Mutating a minibinder against Immunity protein 50

The binder covers a surface of mixed character on Immunity protein 50, from a polymorphic toxin system of Bacteroidota. At one end, acidic side chains surround a strand bearing histidines and a tryptophan. At the other, an exposed strand runs into a loop rich in methionine and phenylalanine. The 72-residue binder lays two helices across both regions.

Target sequence: MTVNKIISTITENLIKYPNIKFEIANDDELNIFKENNDGFDICIQTADRENTMYFDKFHWHYDNNEEETNEMLDQLIFALAGISRIKEISRNGKAFKWTLQIQDKENIWHDNGTMGIMNFNFFSKAEIKYYQNNLLPKEKLFEDTYEEQ

Starting binder sequence: MNPDEFRRILEDLIDAISDYLEDFINFLIDQFRNGGGPDEELIERAFEQFLDLVADALRNFLRELRRALRSQ

Computed backbone of the complex, before any changes:
Amino acid sequence: MTVNKIISTITENLIKYPNIKFEIANDDELNIFKENNDGFDICIQTADRENTMYFDKFHWHYDNNEEETNEMLDQLIFALAGISRIKEISRNGKAFKWTLQIQDKENIWHDNGTMGIMNFNFFSKAEIKYYQNNLLPKEKLFEDTYEEQ
Amino acid sequence: MNPDEFRRILEDLIDAISDYLEDFINFLIDQFRNGGGPDEELIERAFEQFLDLVADALRNFLRELRRALRSQ
């Protein structure tokens, strides 16, 4: 019974925030663009039974039902508000490890998944960079987002 | 649980492990083709990195599986 209206639902709310740039491709792909080089792009792709959300190197699959759609939308809000960030590790300018981190009410960052590729430059110093958006106000979201944790 | 969702989560795990294994094997081949011979310390470091990446991929898979099972 579910009609996939996720993109239209999201974009109807995004237009309330003129600082957020987004684009729809082929009626089934929403791209939300980072504000600057310290952020990360977000992509949501829809299909009949499943939706996929990308935060740069990470992606997740969500069934097109109410519970999983609400979980996807919560993670989208976290990413837009800077409650989520990506920790990137590189050597010699080549990134090889990424960790999604989520902030709790006490401003403590918790790891929520790591991916990487093999990197054989064992003797080079590791460099850390964080990618974090600031497209939605964070203070209001803490009141709503962390109530149930 | 939607079987297609499980399949995609599992495919993400298999793809990641397959990529790591390919990279590790190519590194081993290069070590044994090296004119100076294989460097045991570098091989151990590469294998430890491979194990760490596999462990991370398994943790991601379990996290996604728990989420998908909880939302049924």
């Amino acid at each position: 019974m579910t009609v996939n209206k996720i993109i239209s639902t999201i974009t109807e709310n995004l237009i309330k925030y003129p600082n957020i740039k987004f684009e729809i491709a082929n009626d089934d792909e929403l791209n939300i663009f980072k504000e600057n080089n310290d952020g990360f792009d977000i992509c949501i792709q829809t299909a009949d039974r499943e939706n996929t959300m990308y935060f740069d190197k990470f992606h997740w699959h969500y069934d097109n039902n109410e519970e999983e759609t609400n979980e996807m939308l919560d993670q989208l809000i976290f990413a837009l508000a800077g409650i989520s960030r990506i920790k990137e590790i590189s050597r010699n300018g080549k990134a090889f490890k990424w960790t999604l981190q989520i902030q709790d009410k006490e401003n403590i960052w918790h790891d929520n998944g790591t991916m990487g590729i093999m990197n054989f430059n064992f003797f080079s110093k590791a460099e850390i960079k964080y990618y974090q958006n600031n497209l939605l106000p964070k203070e209001k979201l803490f009141e709503d987002t962390y109530e149930e944790q | 649980m939607n079987p297609d969702e499980f399949r995609r989560i599992l495919e993400d795990l298999i793809d990641a492990i397959s990529d790591y294994l390919e990279d590790f094997i190519n590194f081993l081949i290069d070590q044994f083709r090296n004119g100076g011979g294989p460097d045991e310390e570098l091989i151990e470091r590469a294998f430890e990195q491979f194990l760490d990446l596999v462990a991370d991929a398994l943790r991601n898979f379990l996290r996604e599986l728990r989420r998908a099972l909880r939302s049924q």

All structures and effects on binding described here come from a computer model, with none measured experimentally. Each mutant is built on the current lead, the best design so far, and compared with it.

L42→A, in binder helix 2, is predicted to be harmless. The leucine rests against target F122 and F123, whereas alanine only grazes F122. Binder E41 picks up a contact with F123, which may compensate. With nothing gained overall, the starting design remains the current lead.

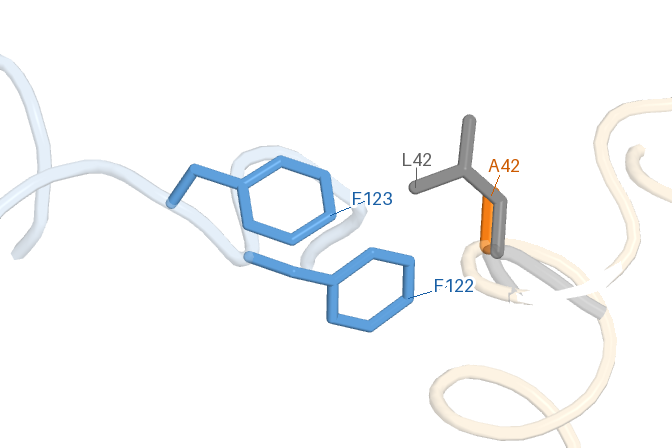
L42→A beside target F122 and F123, with the old side chain in gray, the new one in orange and target residues in blue. Dashes in these pictures mark polar contacts in a single prediction; the discussion ignores those that don't recur across predictions.

D4→K, early in helix 1, underperforms in silico. The aspartate only brushes target E50, and lysine finds no stable partner despite the acidic surroundings. Binder N2 and E5 lose packing against target D63, as does binder D12 against target H59, so the cost may be indirect.

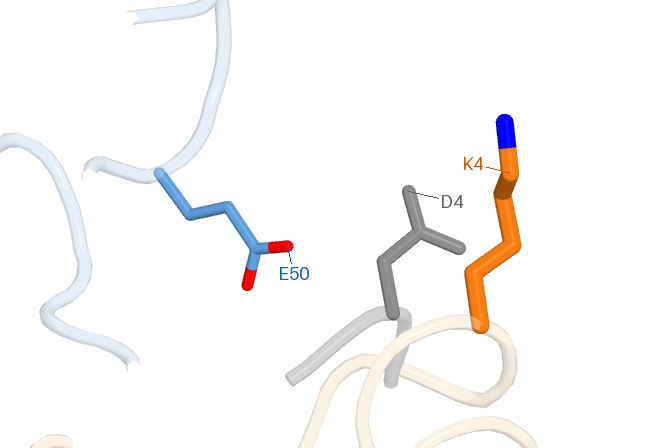
D4→K near target E50.

With E64→V, in helix 2, the modelled interaction gets weaker. Glutamate lies against target W60, while valine makes no lasting contact, and binder N2 and E5 again lose their packing with target D63. A short, branched side chain probably cannot reach the tryptophan.

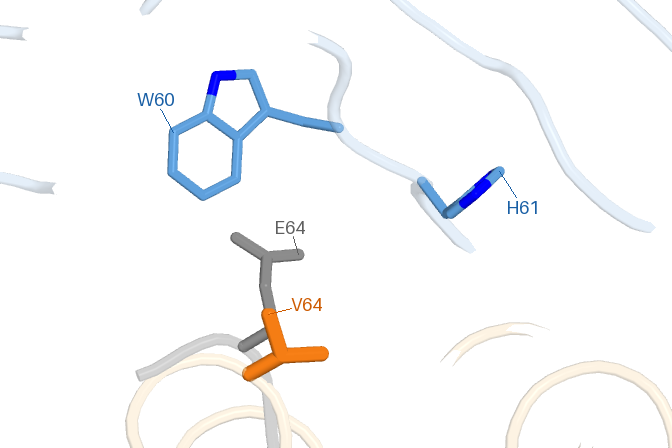
E64→V near target W60 and H61.

N60→D, also in helix 2, is computed to be unfavorable. Both residues hydrogen-bond to the backbone of target T114, and aspartate also touches target G113, so the local contacts do not explain the loss. A charge may be costly here, since it must shed water to sit against the strand.

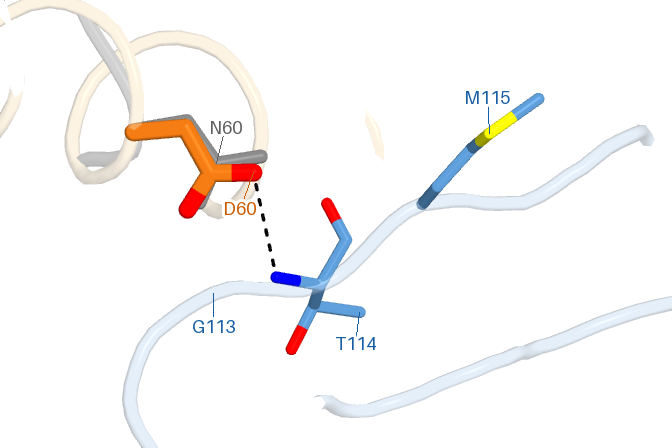
N60→D beside target G113, T114 and M115.

The helix 2 pair L53→E/A68→D is expected to reduce affinity sharply. Binder L53 covers target G116, I117 and M118. Glutamate forms a salt bridge with target K97 but gives up I117, and binder F24 and F50 lose hold of M118. Meanwhile, the new aspartate puts negative charge beside target E68, which alanine had only skimmed. Disrupted hydrophobic packing and charge repulsion are both plausible, and this mutant cannot separate them.

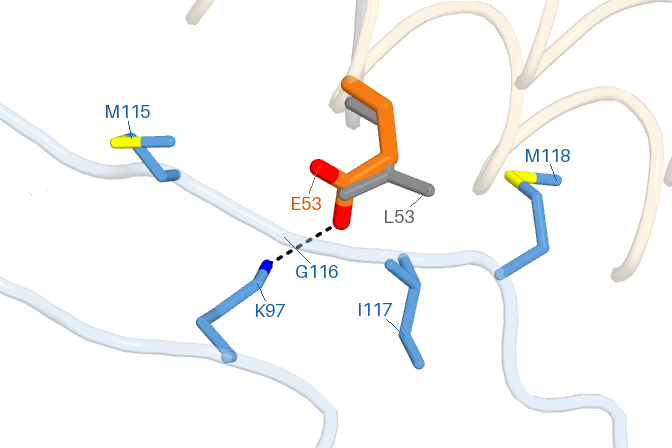
L53→E with target K97 and the stretch from M115 to M118.

F27→Y/R45→M, with a mutation in each helix, outperforms the current lead in silico. Tyrosine keeps the phenylalanine's contact with target F120 and adds F122. Methionine touches target F122 and F123, where arginine reached only F122. Binder E64 also gains a hydrogen bond to the target H61 backbone. Fuller coverage of the aromatic loop probably helps, though neither mutation can take the credit alone. Both are carried forward in the new current lead.

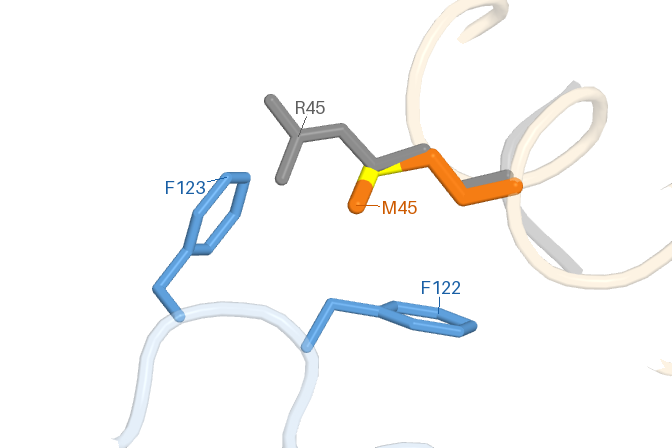
R45→M beside target F122 and F123.

N34→Q, in the loop between the binder's helices, leaves predicted binding essentially unchanged. Neither amide makes a lasting contact with the target, so the extra length has nothing to act on. The mutation is not kept.

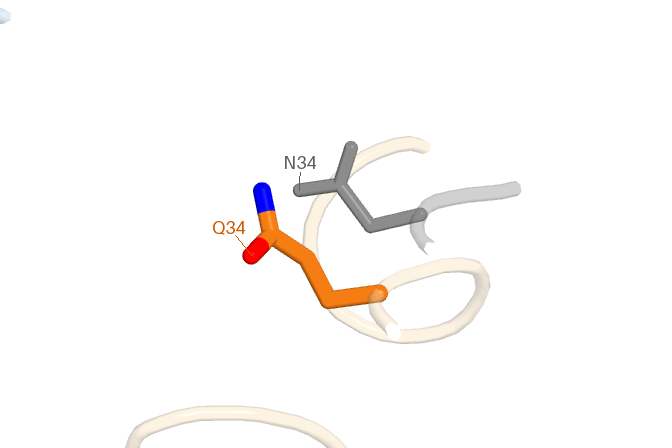
N34→Q, with no target residue close enough to be drawn.

The modelled interaction weakens with D12→Y/D56→Y, in helices 1 and 2. Binder D12 hydrogen-bonds to target H59 and H61. Its replacement leans on H61 and bonds to target E50 instead. Binder Y56 retains the aspartate's contact with target T114 and adds a hydrogen bond to K97, but binder R8 loses target H61 and binder F24 loses target M118. The bulky rings may disturb a good polar fit, although either could be responsible.

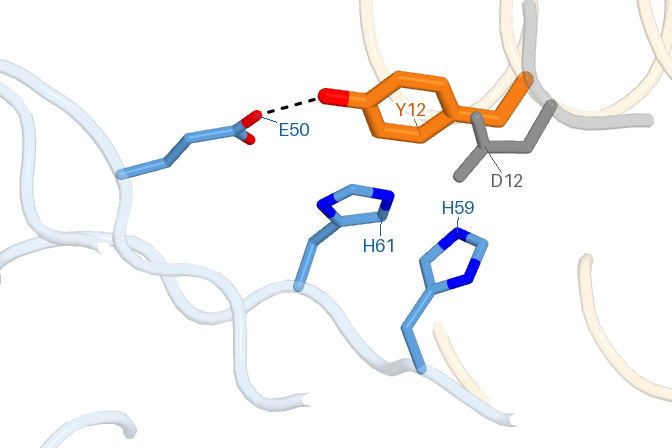
D12→Y among target E50, H59 and H61.

E64→N/R67→E, toward the end of helix 2, is predicted to be harmful. Binder R67 hydrogen-bonds to the target H61 backbone, touches Y62 and E71, and forms a salt bridge with E68. Glutamate keeps none of this, as one might expect of an acid facing acids. Asparagine at binder position 64 loses its own bond to the H61 backbone and scarcely reaches target W60. Both losses may contribute.

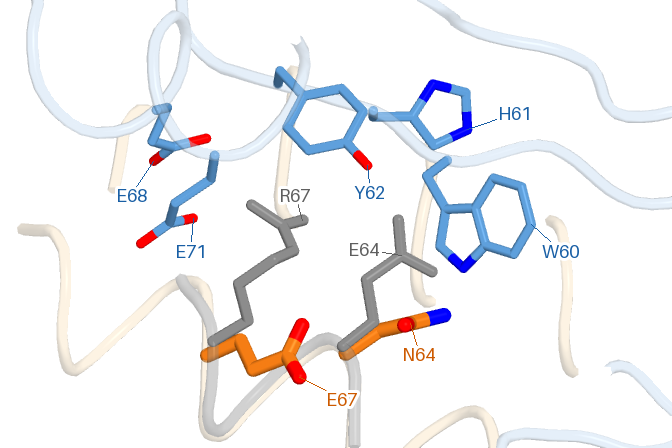
E64→N/R67→E near target W60, H61, Y62, E68 and E71.

L42→T, in helix 2, underperforms in silico. Threonine gives up leucine's packing against target F122 and F123, merely grazing F122, and binder E64 shifts its hydrogen bond from target H61 to W60. Alanine lost the same packing harmlessly in the earlier background, so that loss is an incomplete explanation. Threonine's polarity or poor fit in helices may matter.

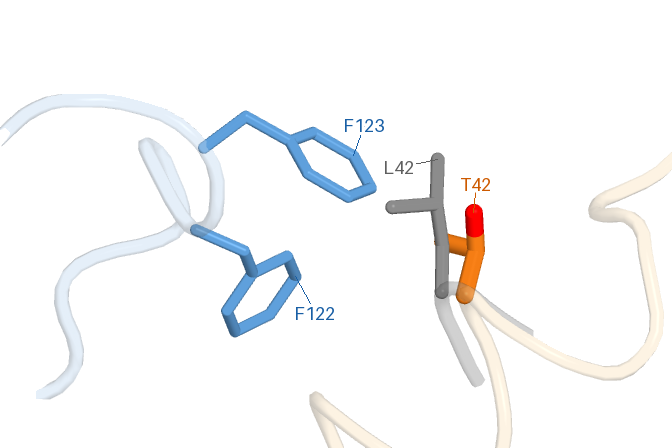
L42→T beside target F122 and F123.

Y27→A/E41→D, spanning both helices, is computed to be strongly unfavorable. Alanine still touches target F120 but loses F122, while aspartate gives up the glutamate's faint contact with target F123. Farther away, binder R67 loses its packing against target E71. Removing the ring looks like the larger disturbance, but the pair does not prove it.

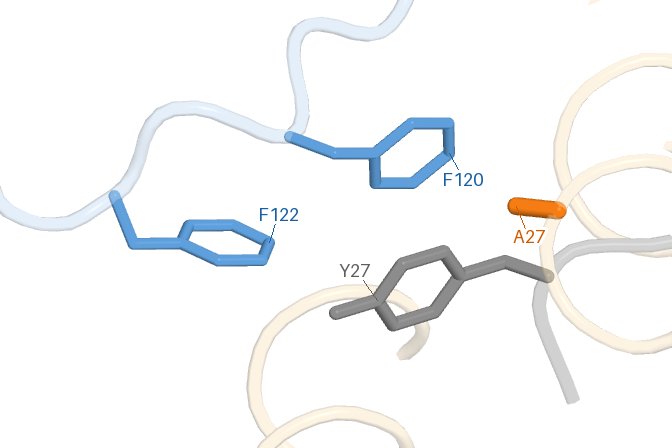
Y27→A near target F120 and F122.

M45→V, in helix 2, is expected to reduce affinity. Methionine spans target F122 and F123, and valine touches only F122. A long, flexible chain probably fits along these rings better than a short, branched one, which is also less comfortable in a helix.

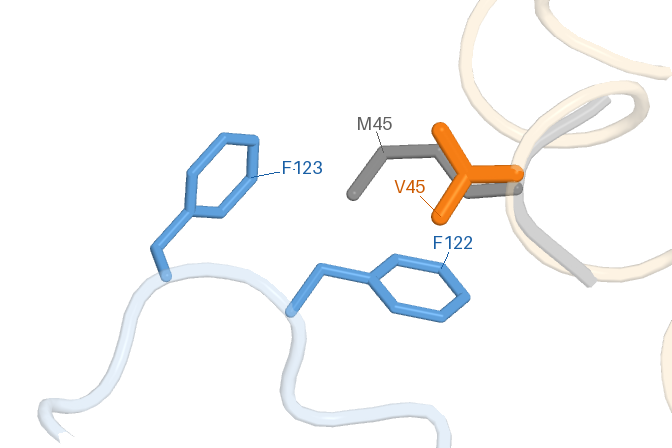
M45→V beside target F122 and F123.

N60→D, now made in the lead carrying Y27 and M45, again weakens the modelled interaction. The hydrogen bond to the target T114 backbone survives, and the G113 contact reappears. Even added salt bridges, from binder D56 to target K97 and binder R67 to target E71, do not rescue it. The same result in both backgrounds suggests that this site prefers the neutral amide.

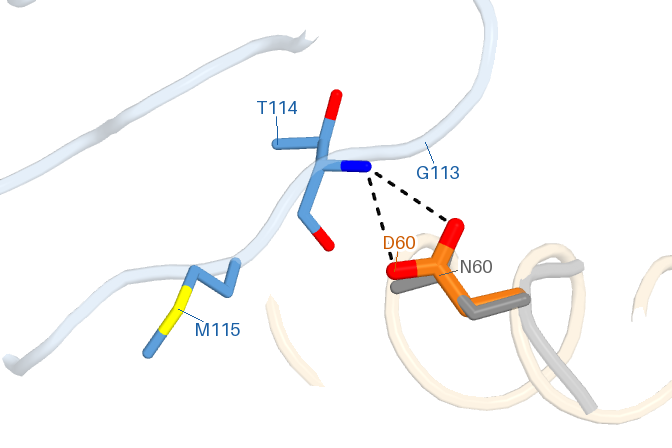
N60→D in the current lead, beside target G113, T114 and M115.

Y27→R, in helix 1, is predicted to be very harmful. Arginine keeps a contact with target F120 but loses F122, and binder E64 loses its bond to the target H61 backbone. The original phenylalanine also touched only F120, so the missing F122 contact is unlikely to be the whole story. Together with the alanine mutant, this suggests that the loop wants an aromatic partner here.

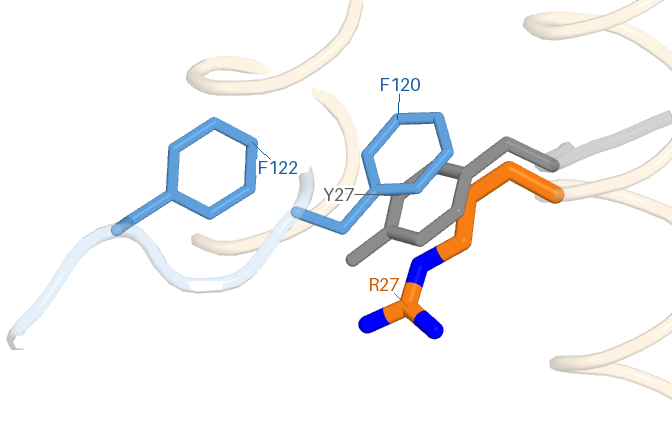
Y27→R near target F120 and F122.

With E5→R, early in helix 1, the modelled interaction gets stronger. The glutamate sits uncomfortably close to the like charges of target D63 and E68. Arginine forms salt bridges with both and hydrogen-bonds to the target H61 backbone, while binder E64 lets go of that backbone. Binder R67 also gains a salt bridge to target E71. Turning repulsion into attraction is the likely benefit, and R5 joins the current lead.

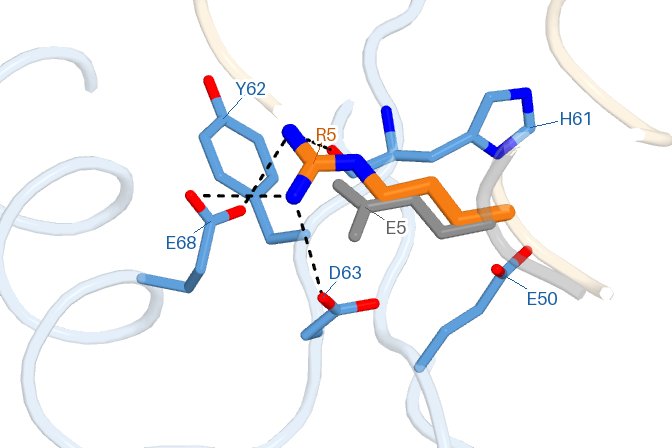
E5→R among target E50, H61, Y62, D63 and E68.

D12→E/M45→K, in helices 1 and 2, is computed to be roughly neutral. Glutamate preserves the aspartate's hydrogen bonds to target H59 and H61. Lysine keeps target F122 and loses F123, while binder A46 gains contact with F122. Valine lost F123 too and fared worse, so a long, unbranched chain may matter more than that contact, unless E12 is masking a cost. Neither mutation is kept.

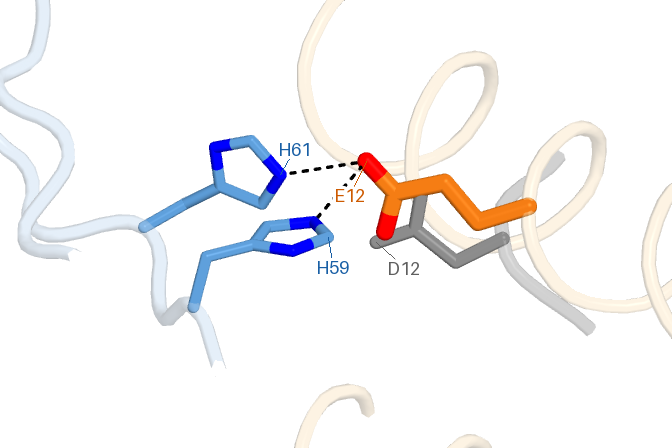
D12→E beside target H59 and H61.

R8→Y, in helix 1, performs about as well as the current lead in silico. Like arginine, tyrosine lies against target E50 and H61, but the salt bridge to E50 disappears, as does the hydrogen bond from binder D12 to H61. Covering this spot may count for more than pairing its charge. The lead retains R8.

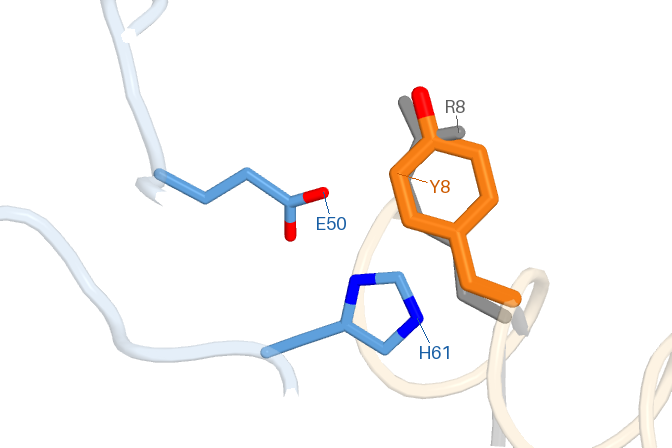
R8→Y beside target E50 and H61.

Y20→L, in helix 1, is expected to enhance affinity. Tyrosine hydrogen-bonds to the backbone of target G116, and leucine trades that bond for nonpolar contact with target I117 and M118. Binder A46 gains packing with target F122 and binder D52 a salt bridge with target K97, while binder Q49 loses packing against target N119. A compact hydrophobic side chain appears to suit this stretch better, and L20 is kept.

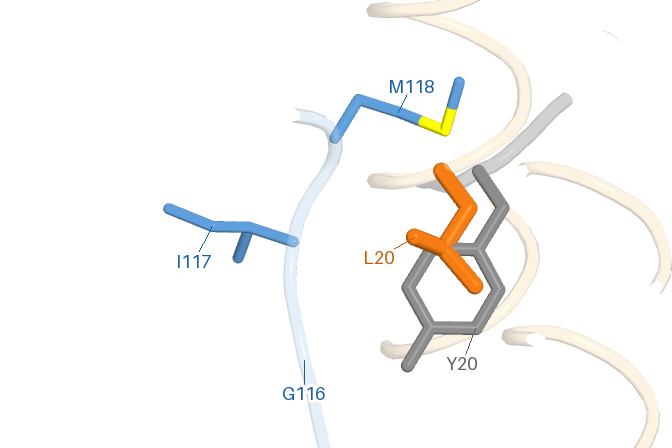
Y20→L beside target G116, I117 and M118.

The best design overall carries E5→R/Y20→L/F27→Y/R45→M. It outperforms the starting design in silico by a wide margin, and its interface is predicted with confidence.

Final binder sequence: MNPDRFRRILEDLIDAISDLLEDFINYLIDQFRNGGGPDEELIEMAFEQFLDLVADALRNFLRELRRALRSQ

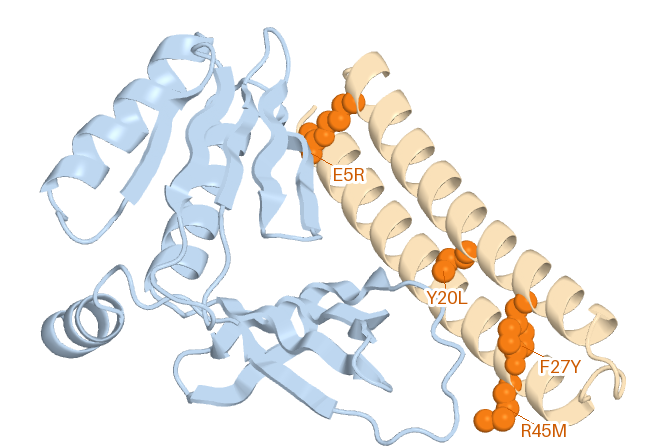
The whole final complex, with the target in pale blue, the binder in pale orange and side chains that differ from the start as orange spheres.

At the target's hydrophobic end, the predictions favor nonpolar cover. Binder L20, F50 and L53 gather around target M118, with L20 and L53 also meeting I117. Against the loop of target F120, F122 and F123, they favor an aromatic ring at binder position 27 and a long, unbranched side chain such as methionine at 45. Binder position 42 works with leucine and, in the starting background, with alanine.

At the acidic end, the predictions favor arginine at binder positions 5 and 67, facing target D63, E68 and E71. Binder position 12 suits a carboxylate that can hydrogen-bond to target H59 and H61, while position 8 accepts arginine or tyrosine. Glutamate at binder position 64 reaches target W60, and neutral asparagine at 60 suits the target T114 backbone.

The predictions argue against arginine at binder position 27, aspartate at 60, lysine at 4, and short, branched side chains at 42, 45 and 64. Acids at 53, 67 and 68 and alanine at 27 also look best avoided, though each appears only alongside another mutation. Extra salt bridges do not reliably help, and the clearest predicted gain from charge comes where it replaces an existing repulsion.